Designing a nanobody against a Bacillaceae DUF1871 protein

The target, a DUF1871 family protein from Bacillaceae or possibly one domain of it: MEKGAIYTHFPQGCVLIAYKEEINMERSANNVVTKHVNNWDPELLLEMGAPDDEYEFEIERITKEISRCQDEIEVAEVIKDIFDDSFGRDFPLEECLEIAKKIWVNLHN

The starting nanobody: QVQLQESGGGLVMTGGSLRLSCAVSGRIKRQYSMAWFRQAPGKEREFVSGMSASGDETYSADSVKDRFTISRDKTKNTVYLQMNSLKPEDTAVYYCAASLFRSANFIYNEGLAAYWGQGTQVTVSS

This is the structural model for those sequences.
């Protein structure tokens, strides 16, 4: 069985492929953000035994904003804004930048 | 940064009803799992009822599960405990608590509560 050619019932044939690409990009971005936020675990919630979706609220908000970021510094600012808001404390931008660099690299390679 | 304020306690006759309120204030958009605990005179504080941050999962202690219902009003940032068919053994100070967790897995464990209210007295007379 060879690699499947994607074809559709639509006259242009491209709409379904574009839709799949958009969904895959969002899932990929969400997966990358999830990986690095959960590894960071700045409130130690996962270490204390919370389920692996504990930071889902923050992850969804970050993923929603990240497509508009133009560099890792803007990603860090998004992370900081969302985590400061979620936990009511000041997350150092330098710490957020370390995570943002990892996310940025993985999204743009 | 999160503050919890209980209200609605008081004196009620056996068989009566009360609704406790827990107003949640602060500049935080993340919702937390919430629980009610109570402490009767001379007893240890015990779990009464709790809910996940979303409100989709609720749990109550066996002694109250038929009579007490936890709920929330997301528009007012308020958590409620509806207490029906009250008995003298329900007499206690009732506390609202919040954890940093969204999950309900830890609502039973008062040691993991990050924020507490000051308590409101409920007295059930014969």
């Amino acid at each position: 069985m060879e690699k499947g050619a994607i074809y559709t019932h639509f006259p242009q044939g491209c709409v379904l492929i574009a839709y799949k690409e958009e969904i895959n990009m969002e899932r990929s971005a969400n997966n990358v953000v999830t990986k690095h936020v959960n590894n960071w675990d700045p409130e130690l919630l996962l270490e204390m035994g919370a389920p692996d979706d504990e930071y889902e609220f923050e992850i969804e908000r970050i993923t929603k904003e990240i497509s508009r970021c133009q560099d890792e510094i803007e990603v860090a600012e998004v992370i900081k804004d969302i985590f400061d808001d979620s936990f009511g404390r000041d997350f150092p931008l330098e710490e957020c930048l370390e995570i943002a660099k990892k996310i940025w690299v993985n999204l743009h390679n | 940064q999160v503050q919890l304020q209980e209200s609605g306690g008081g004196l009620v006759m056996t068989g009566g009803s009360l609704r406790l309120s827990c107003a949640v204030s602060g500049r935080i958009k993340r919702q937390y799992s919430m629980a009610w605990f109570r402490q009767a005179p001379g007893k240890e504080r015990e779990f009464v009822s709790g809910m996940s941050a979303s409100g989709d999962e609720t749990y109550s202690a066996d002694s109250v599960k038929d009579r007490f219902t936890i709920s929330r009003d997301k528009t007012k940032n308020t958590v409620y405990l509806q207490m029906n068919s009250l008995k003298p053994e329900d007499t206690a100070v009732y506390y609202c608590a919040a954890s940093l967790f969204r999950s309900a897995n830890f609502i039973y464990n008062e040691g993991l509560a990050a924020y507490w209210g000051q308590g409101t007295q409920v007295t059930v007379s014969s």

The site combined helical residues (L45, M48, E54 to E58, R61, D85 to F87) with loop residues (E43, G49 to P51, D53, G88), mixing acidic and hydrophobic side chains. The nanobody met it mainly through CDR1 (around positions 27 to 32) and CDR3 (around 100 to 115), numbered sequentially along the chain. All changes were made in the nanobody, and the residues they touched belong to the target. Every structure and binding effect here was a computed estimate that only experiments could confirm.

The first step made S103D and Y108S in CDR3. S103 had rested against P51, with a backbone hydrogen bond to E54, while Y108 had no lasting contact. The variant ranked lower, and the starting sequence remained the working design. No reliable binding pose emerged. An aspartate near E54 may have been repelled, though the loss of the tyrosine could also have mattered.

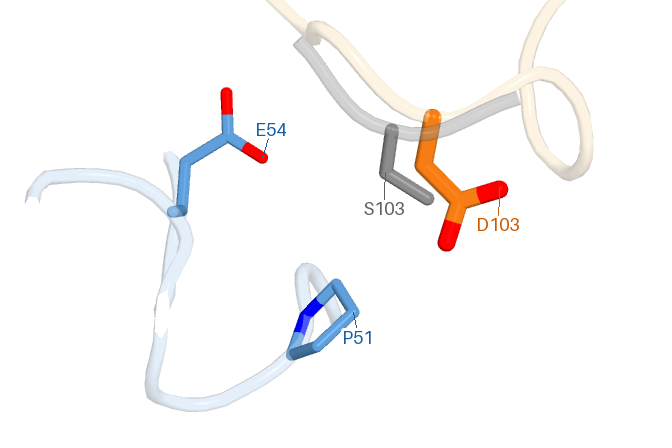
S103D near target P51 and E54, with the old side chain in gray, the new one in orange and target residues in blue. The close-ups each come from a single predicted structure, whose polar contacts are dashed; the text goes by what most predictions agree on, which may be fewer bonds.

L100K and F101S came next. L100 had only grazed E43, L45, E54 and F87, whereas F101 lay against L45, M48, A50 and E54. The pair was predicted to improve binding and entered the working design. K100 formed a salt bridge with E43 and leaned on E43 and L45, and S101 hydrogen-bonded to E54. Nanobody R102 gained a bond to the D53 backbone, while K29 lost its packing on D85 and S103 its bond to E54. Polar partners for the glutamates apparently outweighed the lost aromatic packing.

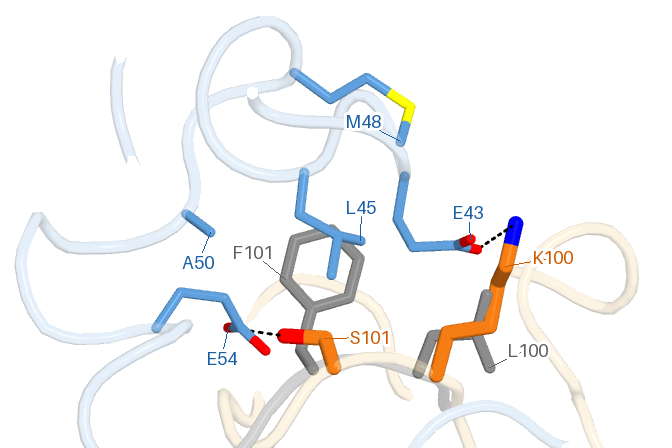
L100K and F101S with target E43, L45, M48, A50 and E54.

K100Y replaced the lysine paired with E43, and Y115F altered a CDR3 residue that just brushed F87 and G88. This combination ranked far worse and was dropped. Its placement on the target was uncertain, plausibly because tyrosine could not supply the charge for the salt bridge.

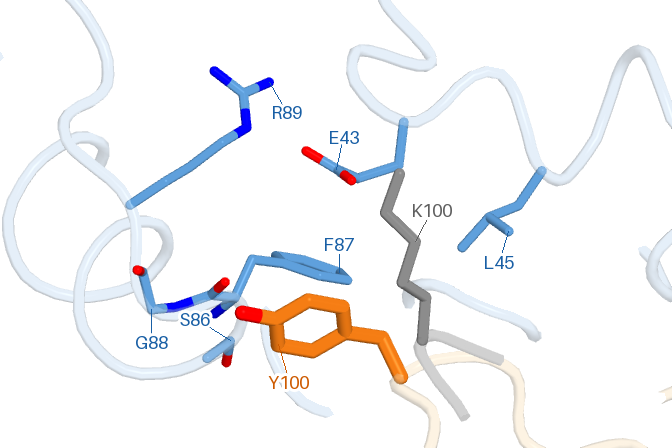
K100Y, drawn on the earlier design's pose, with target E43, L45 and F87.

The next step combined R30L with N105S. R30 had formed salt bridges with E54 and E58, bonded to the E54 backbone and lain against F57, S86 and F87; N105 sat at the margin of G49 and P51. The result was expected to be a weaker binder and was set aside. It had no dependable pose. Leucine could offer hydrophobic contact but none of arginine's polar bonds, a likely cost.

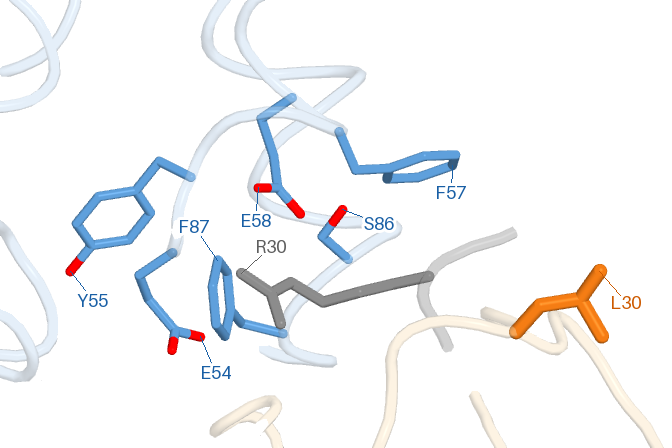
R30L, drawn on the earlier design's pose, with target E54, F57, E58, S86 and F87.

In CDR1, K29T changed a lysine in faint contact with F57 and D85, and Y32L removed a tyrosine bonded to the S86 backbone. The design ranked higher, and both changes were kept. T29 settled against D85, hydrogen-bonding to its side chain and backbone, and R30 gained a backbone-to-backbone bond with S86. L32 made no stable contact, K100 lost its packing on E43, and R102 lost its bond to D53. The short hydroxyl side chain probably let the loop approach closely enough for the backbones to pair.

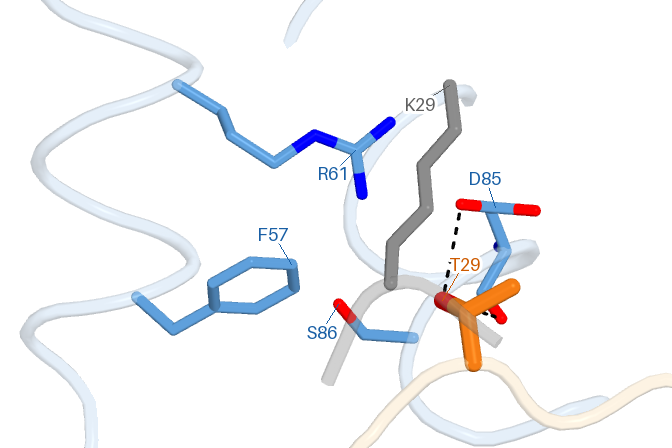
K29T with target F57, R61, D85 and S86.

T29K and S101F then restored two starting residues, replacing the threonine bonded to D85 and the serine bonded to E54. Together they were predicted to be harmful and were not retained. K29 merely rested on D85, and R30 lost its backbone bond to S86. F101 returned to L45, M48, A50 and E54, while F106 lost touch with M48. The added packing did not seem to repay the missing hydrogen bonds.

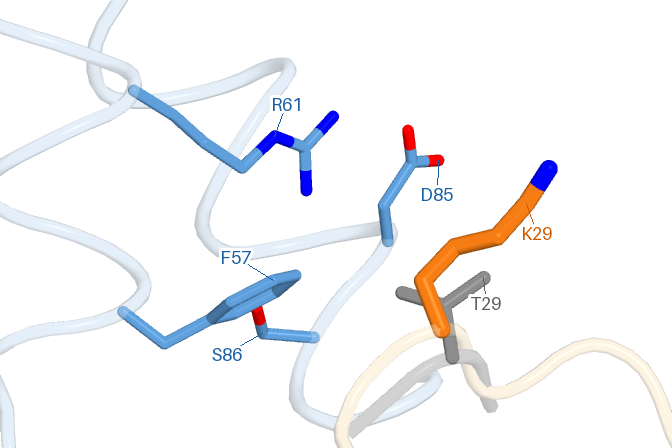
T29K with target F57, R61, D85 and S86.

K100Q, N105W and F106I were tried together in CDR3. K100 had held E43, N105 had skimmed G49 and P51, and F106 had covered M48, G49 and A50. The variant ranked much lower and was discarded. With no trustworthy pose, the cause stayed open: a lost charge, a bulky tryptophan and a lost aromatic ring were all candidates.

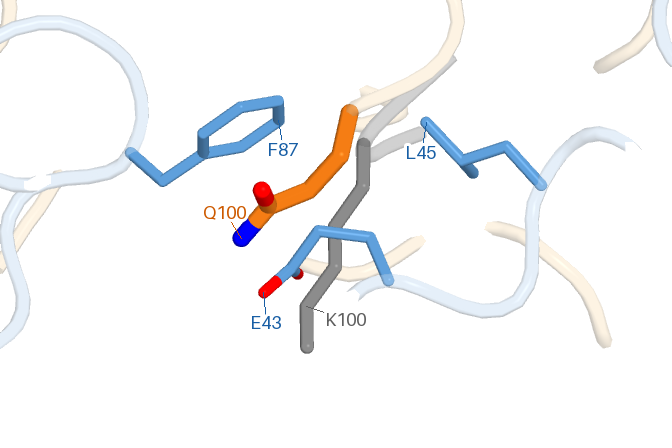
K100Q with target E43, L45 and F87.

Another step paired I28D, at an isoleucine resting on F87, with S101V, at the serine bonded to E54. A much weaker binder was expected, so the working design stood. The complex could not be modelled with confidence. Valine had no hydroxyl for E54, and aspartate may have been unwelcome between a phenyl ring and acidic D85.

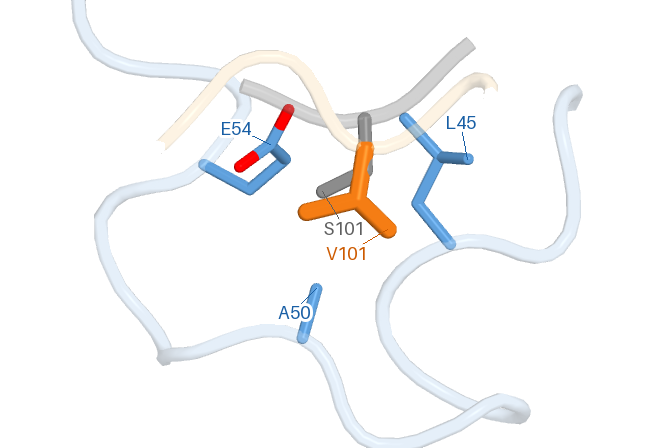
S101V with target L45, A50 and E54.

S101K and N105Q lengthened both the serine that bonded to E54 and the asparagine at the edge of G49 and P51. They were predicted to impair binding severely and were left behind. No clear pose was found. Although lysine complemented the charge of E54, it may have been too long to reproduce serine's close hydrogen bond.

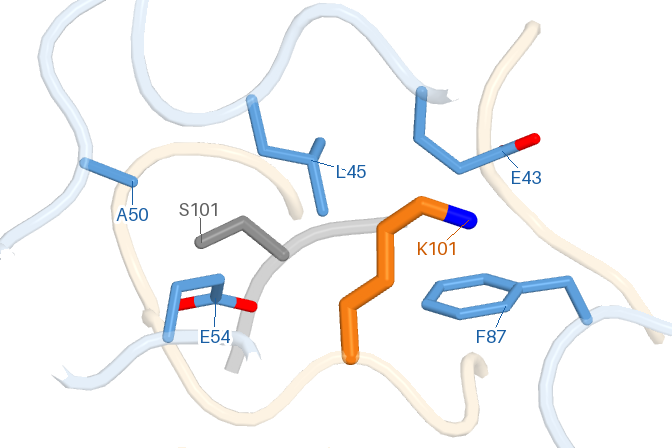
S101K with target E43, L45, A50, E54 and F87.

R27Y, T29S and K100R followed. R27 had lightly touched D84 and G88, T29 was anchored on D85, and K100 paired with E43. The set ranked worse and was not adopted. Y27 bonded to D85 and lay against it, and R100 kept the salt bridge while adding a bond to the E43 backbone. S29 kept hydrogen bonds to D85 but lost the packing and the backbone pairing; R30 also lost its pairing with S86, and I28 left F87. Threonine's methyl group may have helped hold the loop in register.

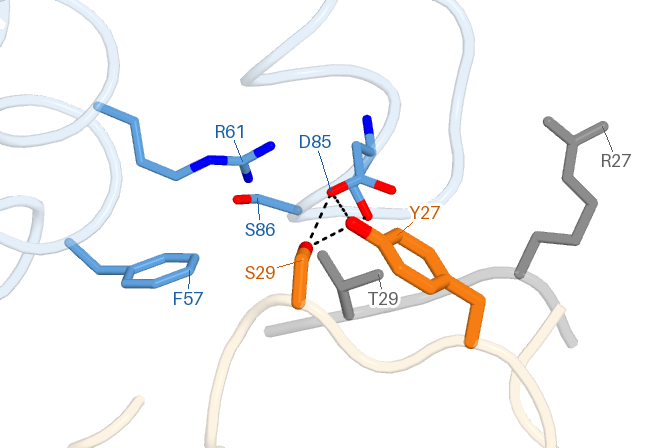
R27Y and T29S with target F57, R61, D85 and S86.

I28L and R30N altered the isoleucine on F87 and the arginine that bridged E54 and E58 while touching S86 and F87. The ranking fell far lower, and neither was kept. The variant lacked a credible pose. Asparagine, short and neutral, was the likelier cause, since it could hardly span both glutamates.

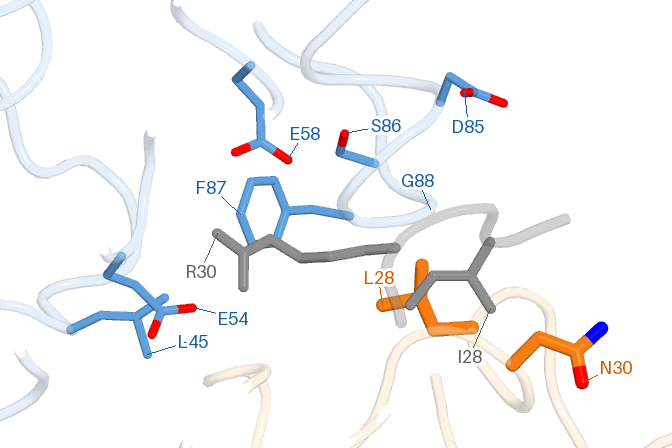
I28L and R30N with target E54, E58, S86 and F87.

With T29L and S101Y, larger side chains replaced the hydroxyl residues bonded to D85 and E54. The pair was predicted to be very harmful and was rejected. Its binding position was unresolved. Leucine had no side-chain donor for D85, and tyrosine probably carried its hydroxyl too far out to stand in for serine.

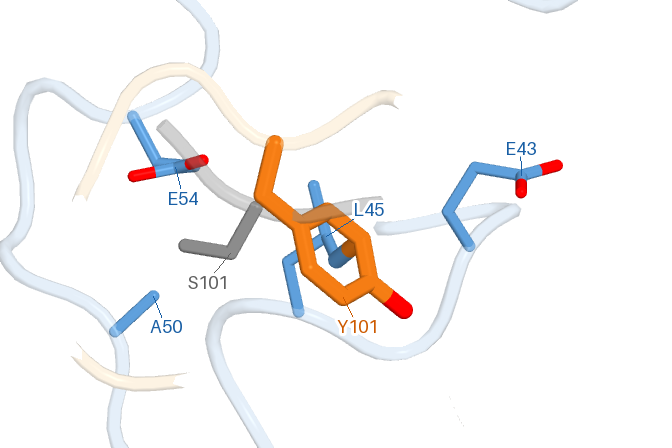
S101Y with target E43, L45, A50 and E54.

I28V, S103L and F106Q changed the residues lying against F87, P51 and the M48 to A50 stretch, respectively. This design ranked far worse and went no further. No convincing pose remained to separate the effects, but polar glutamine was probably a poor cover for the hydrophobic surface under F106.

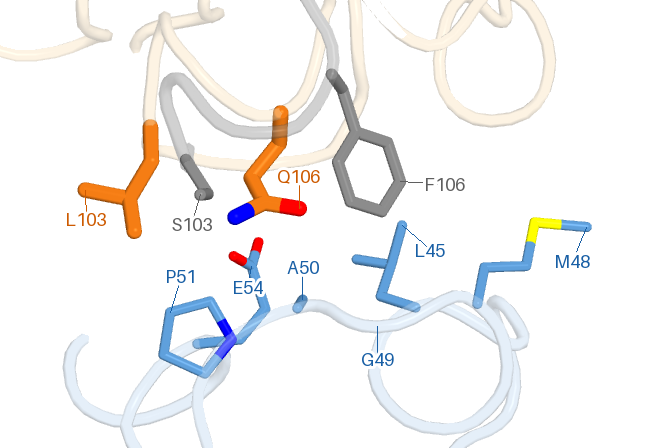
S103L and F106Q with target L45, M48, G49, A50, P51 and E54.

R30N was then combined with F106H, replacing the arginine at E54 and E58 and the phenylalanine over M48, G49 and A50. The outcome was expected to be a far weaker binder and was not carried forward. Again the pose was uncertain. The salt bridges were no longer possible, and histidine's smaller, more polar ring may have fitted the patch less well.

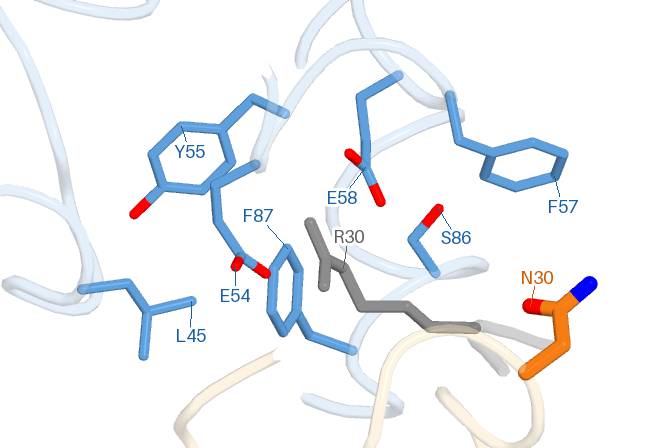
R30N, drawn on the earlier design's pose, with target E54, F57, E58, S86 and F87.

R27H, at the arginine that grazed D84 and G88, was tried with S101K, at the serine bonded to E54. The variant ranked much lower, leaving the working design as it was. It yielded no reliable complex. A repeated large drop with K101, beside a different partner change, cast suspicion on the lysine without isolating it.

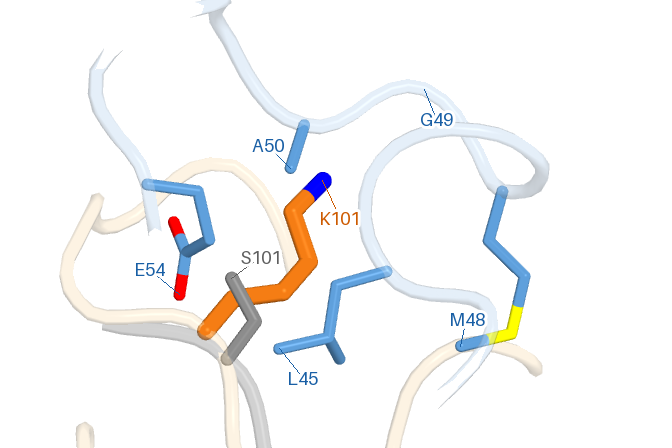
S101K with target L45, M48, G49, A50 and E54.

I28G, L32H and A113M made up the next step. I28 had rested on F87, while neither L32 nor A113 in CDR3 had a persistent contact. The combination was predicted to be helpful and became the working design. G28 only skimmed D85 to G88, and H32 and M113 made no steady contact. T29 lost its packing on D85 but gained a backbone-to-backbone bond with S86. Glycine's flexibility may have allowed that pairing, though the contacts could not show what the other changes contributed.

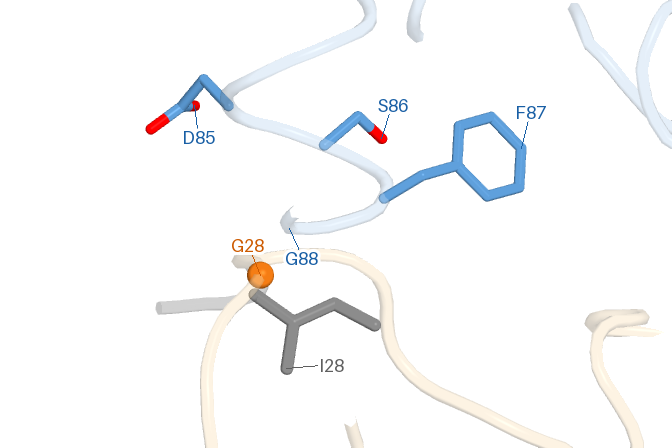
I28G with target D85, S86, F87 and G88.

S101F and S103D replaced the serines that bonded to E54 and rested on P51. They were predicted to impair binding and were not kept. F101 again lay against L45, M48, A50 and E54, and D103 stayed on P51. However, F106 lost L45 and M48, and N105 lost a bond to the G49 backbone. As in the earlier return to F101, the two phenylalanines seemed to compete for one patch.

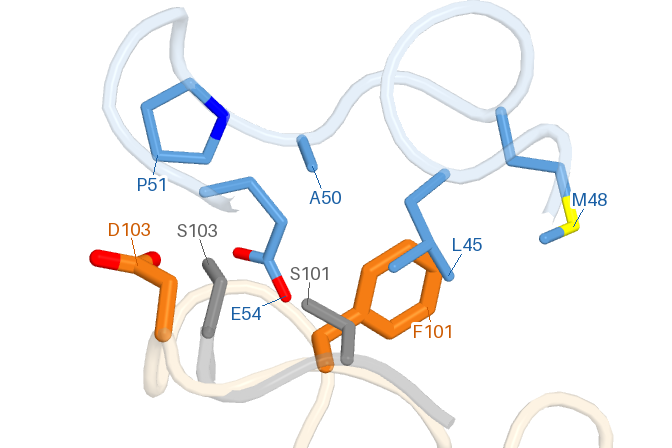
S101F and S103D with target L45, M48, A50, P51 and E54.

The best design carried I28G, K29T, Y32H, L100K, F101S and A113M. It ranked far higher than the start, and its interface was predicted with confidence.

Its sequence: QVQLQESGGGLVMTGGSLRLSCAVSGRGTRQHSMAWFRQAPGKEREFVSGMSASGDETYSADSVKDRFTISRDKTKNTVYLQMNSLKPEDTAVYYCAASKSRSANFIYNEGLMAYWGQGTQVTVSS

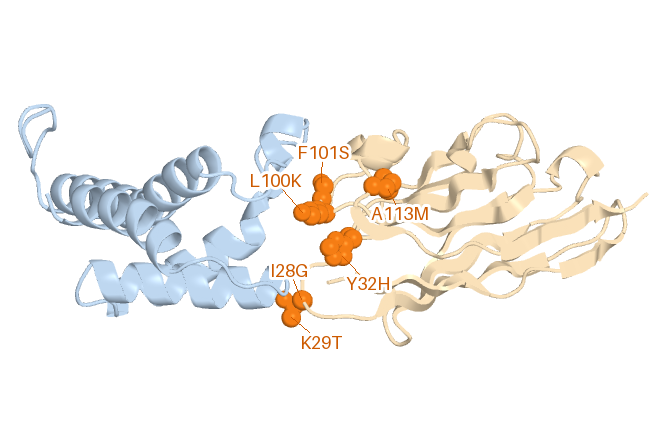
The final complex, with the target in pale blue, the nanobody in pale orange and side chains that differ from the start as orange spheres.

Since changes always came in groups, preferences at single positions remain inferences. In CDR1, the predictions favored threonine at 29, hydrogen-bonded to target D85 and paired backbone to backbone with D85 and S86, with a flexible glycine beside it at 28. They favored arginine at 30, long and charged enough to engage E54 and E58 while lying against S86 and F87.

In CDR3, they favored lysine at 100 for target E43, a small hydroxyl side chain at 101 for E54, serine at 103 against P51, and phenylalanine at 106 over L45, M48, G49 and A50. R102, never varied, formed a salt bridge with E56, bonded to D53 and E54, and rested on F57. The predictions argued against neutral replacements at 30 or 100, anything larger than serine at 101, aspartate or leucine at 103, and giving up the phenyl ring at 106. Overall, they favored positive charges and short hydrogen-bond donors facing the target's acids, close backbone pairing at D85 and S86, and a single aromatic ring on the hydrophobic patch.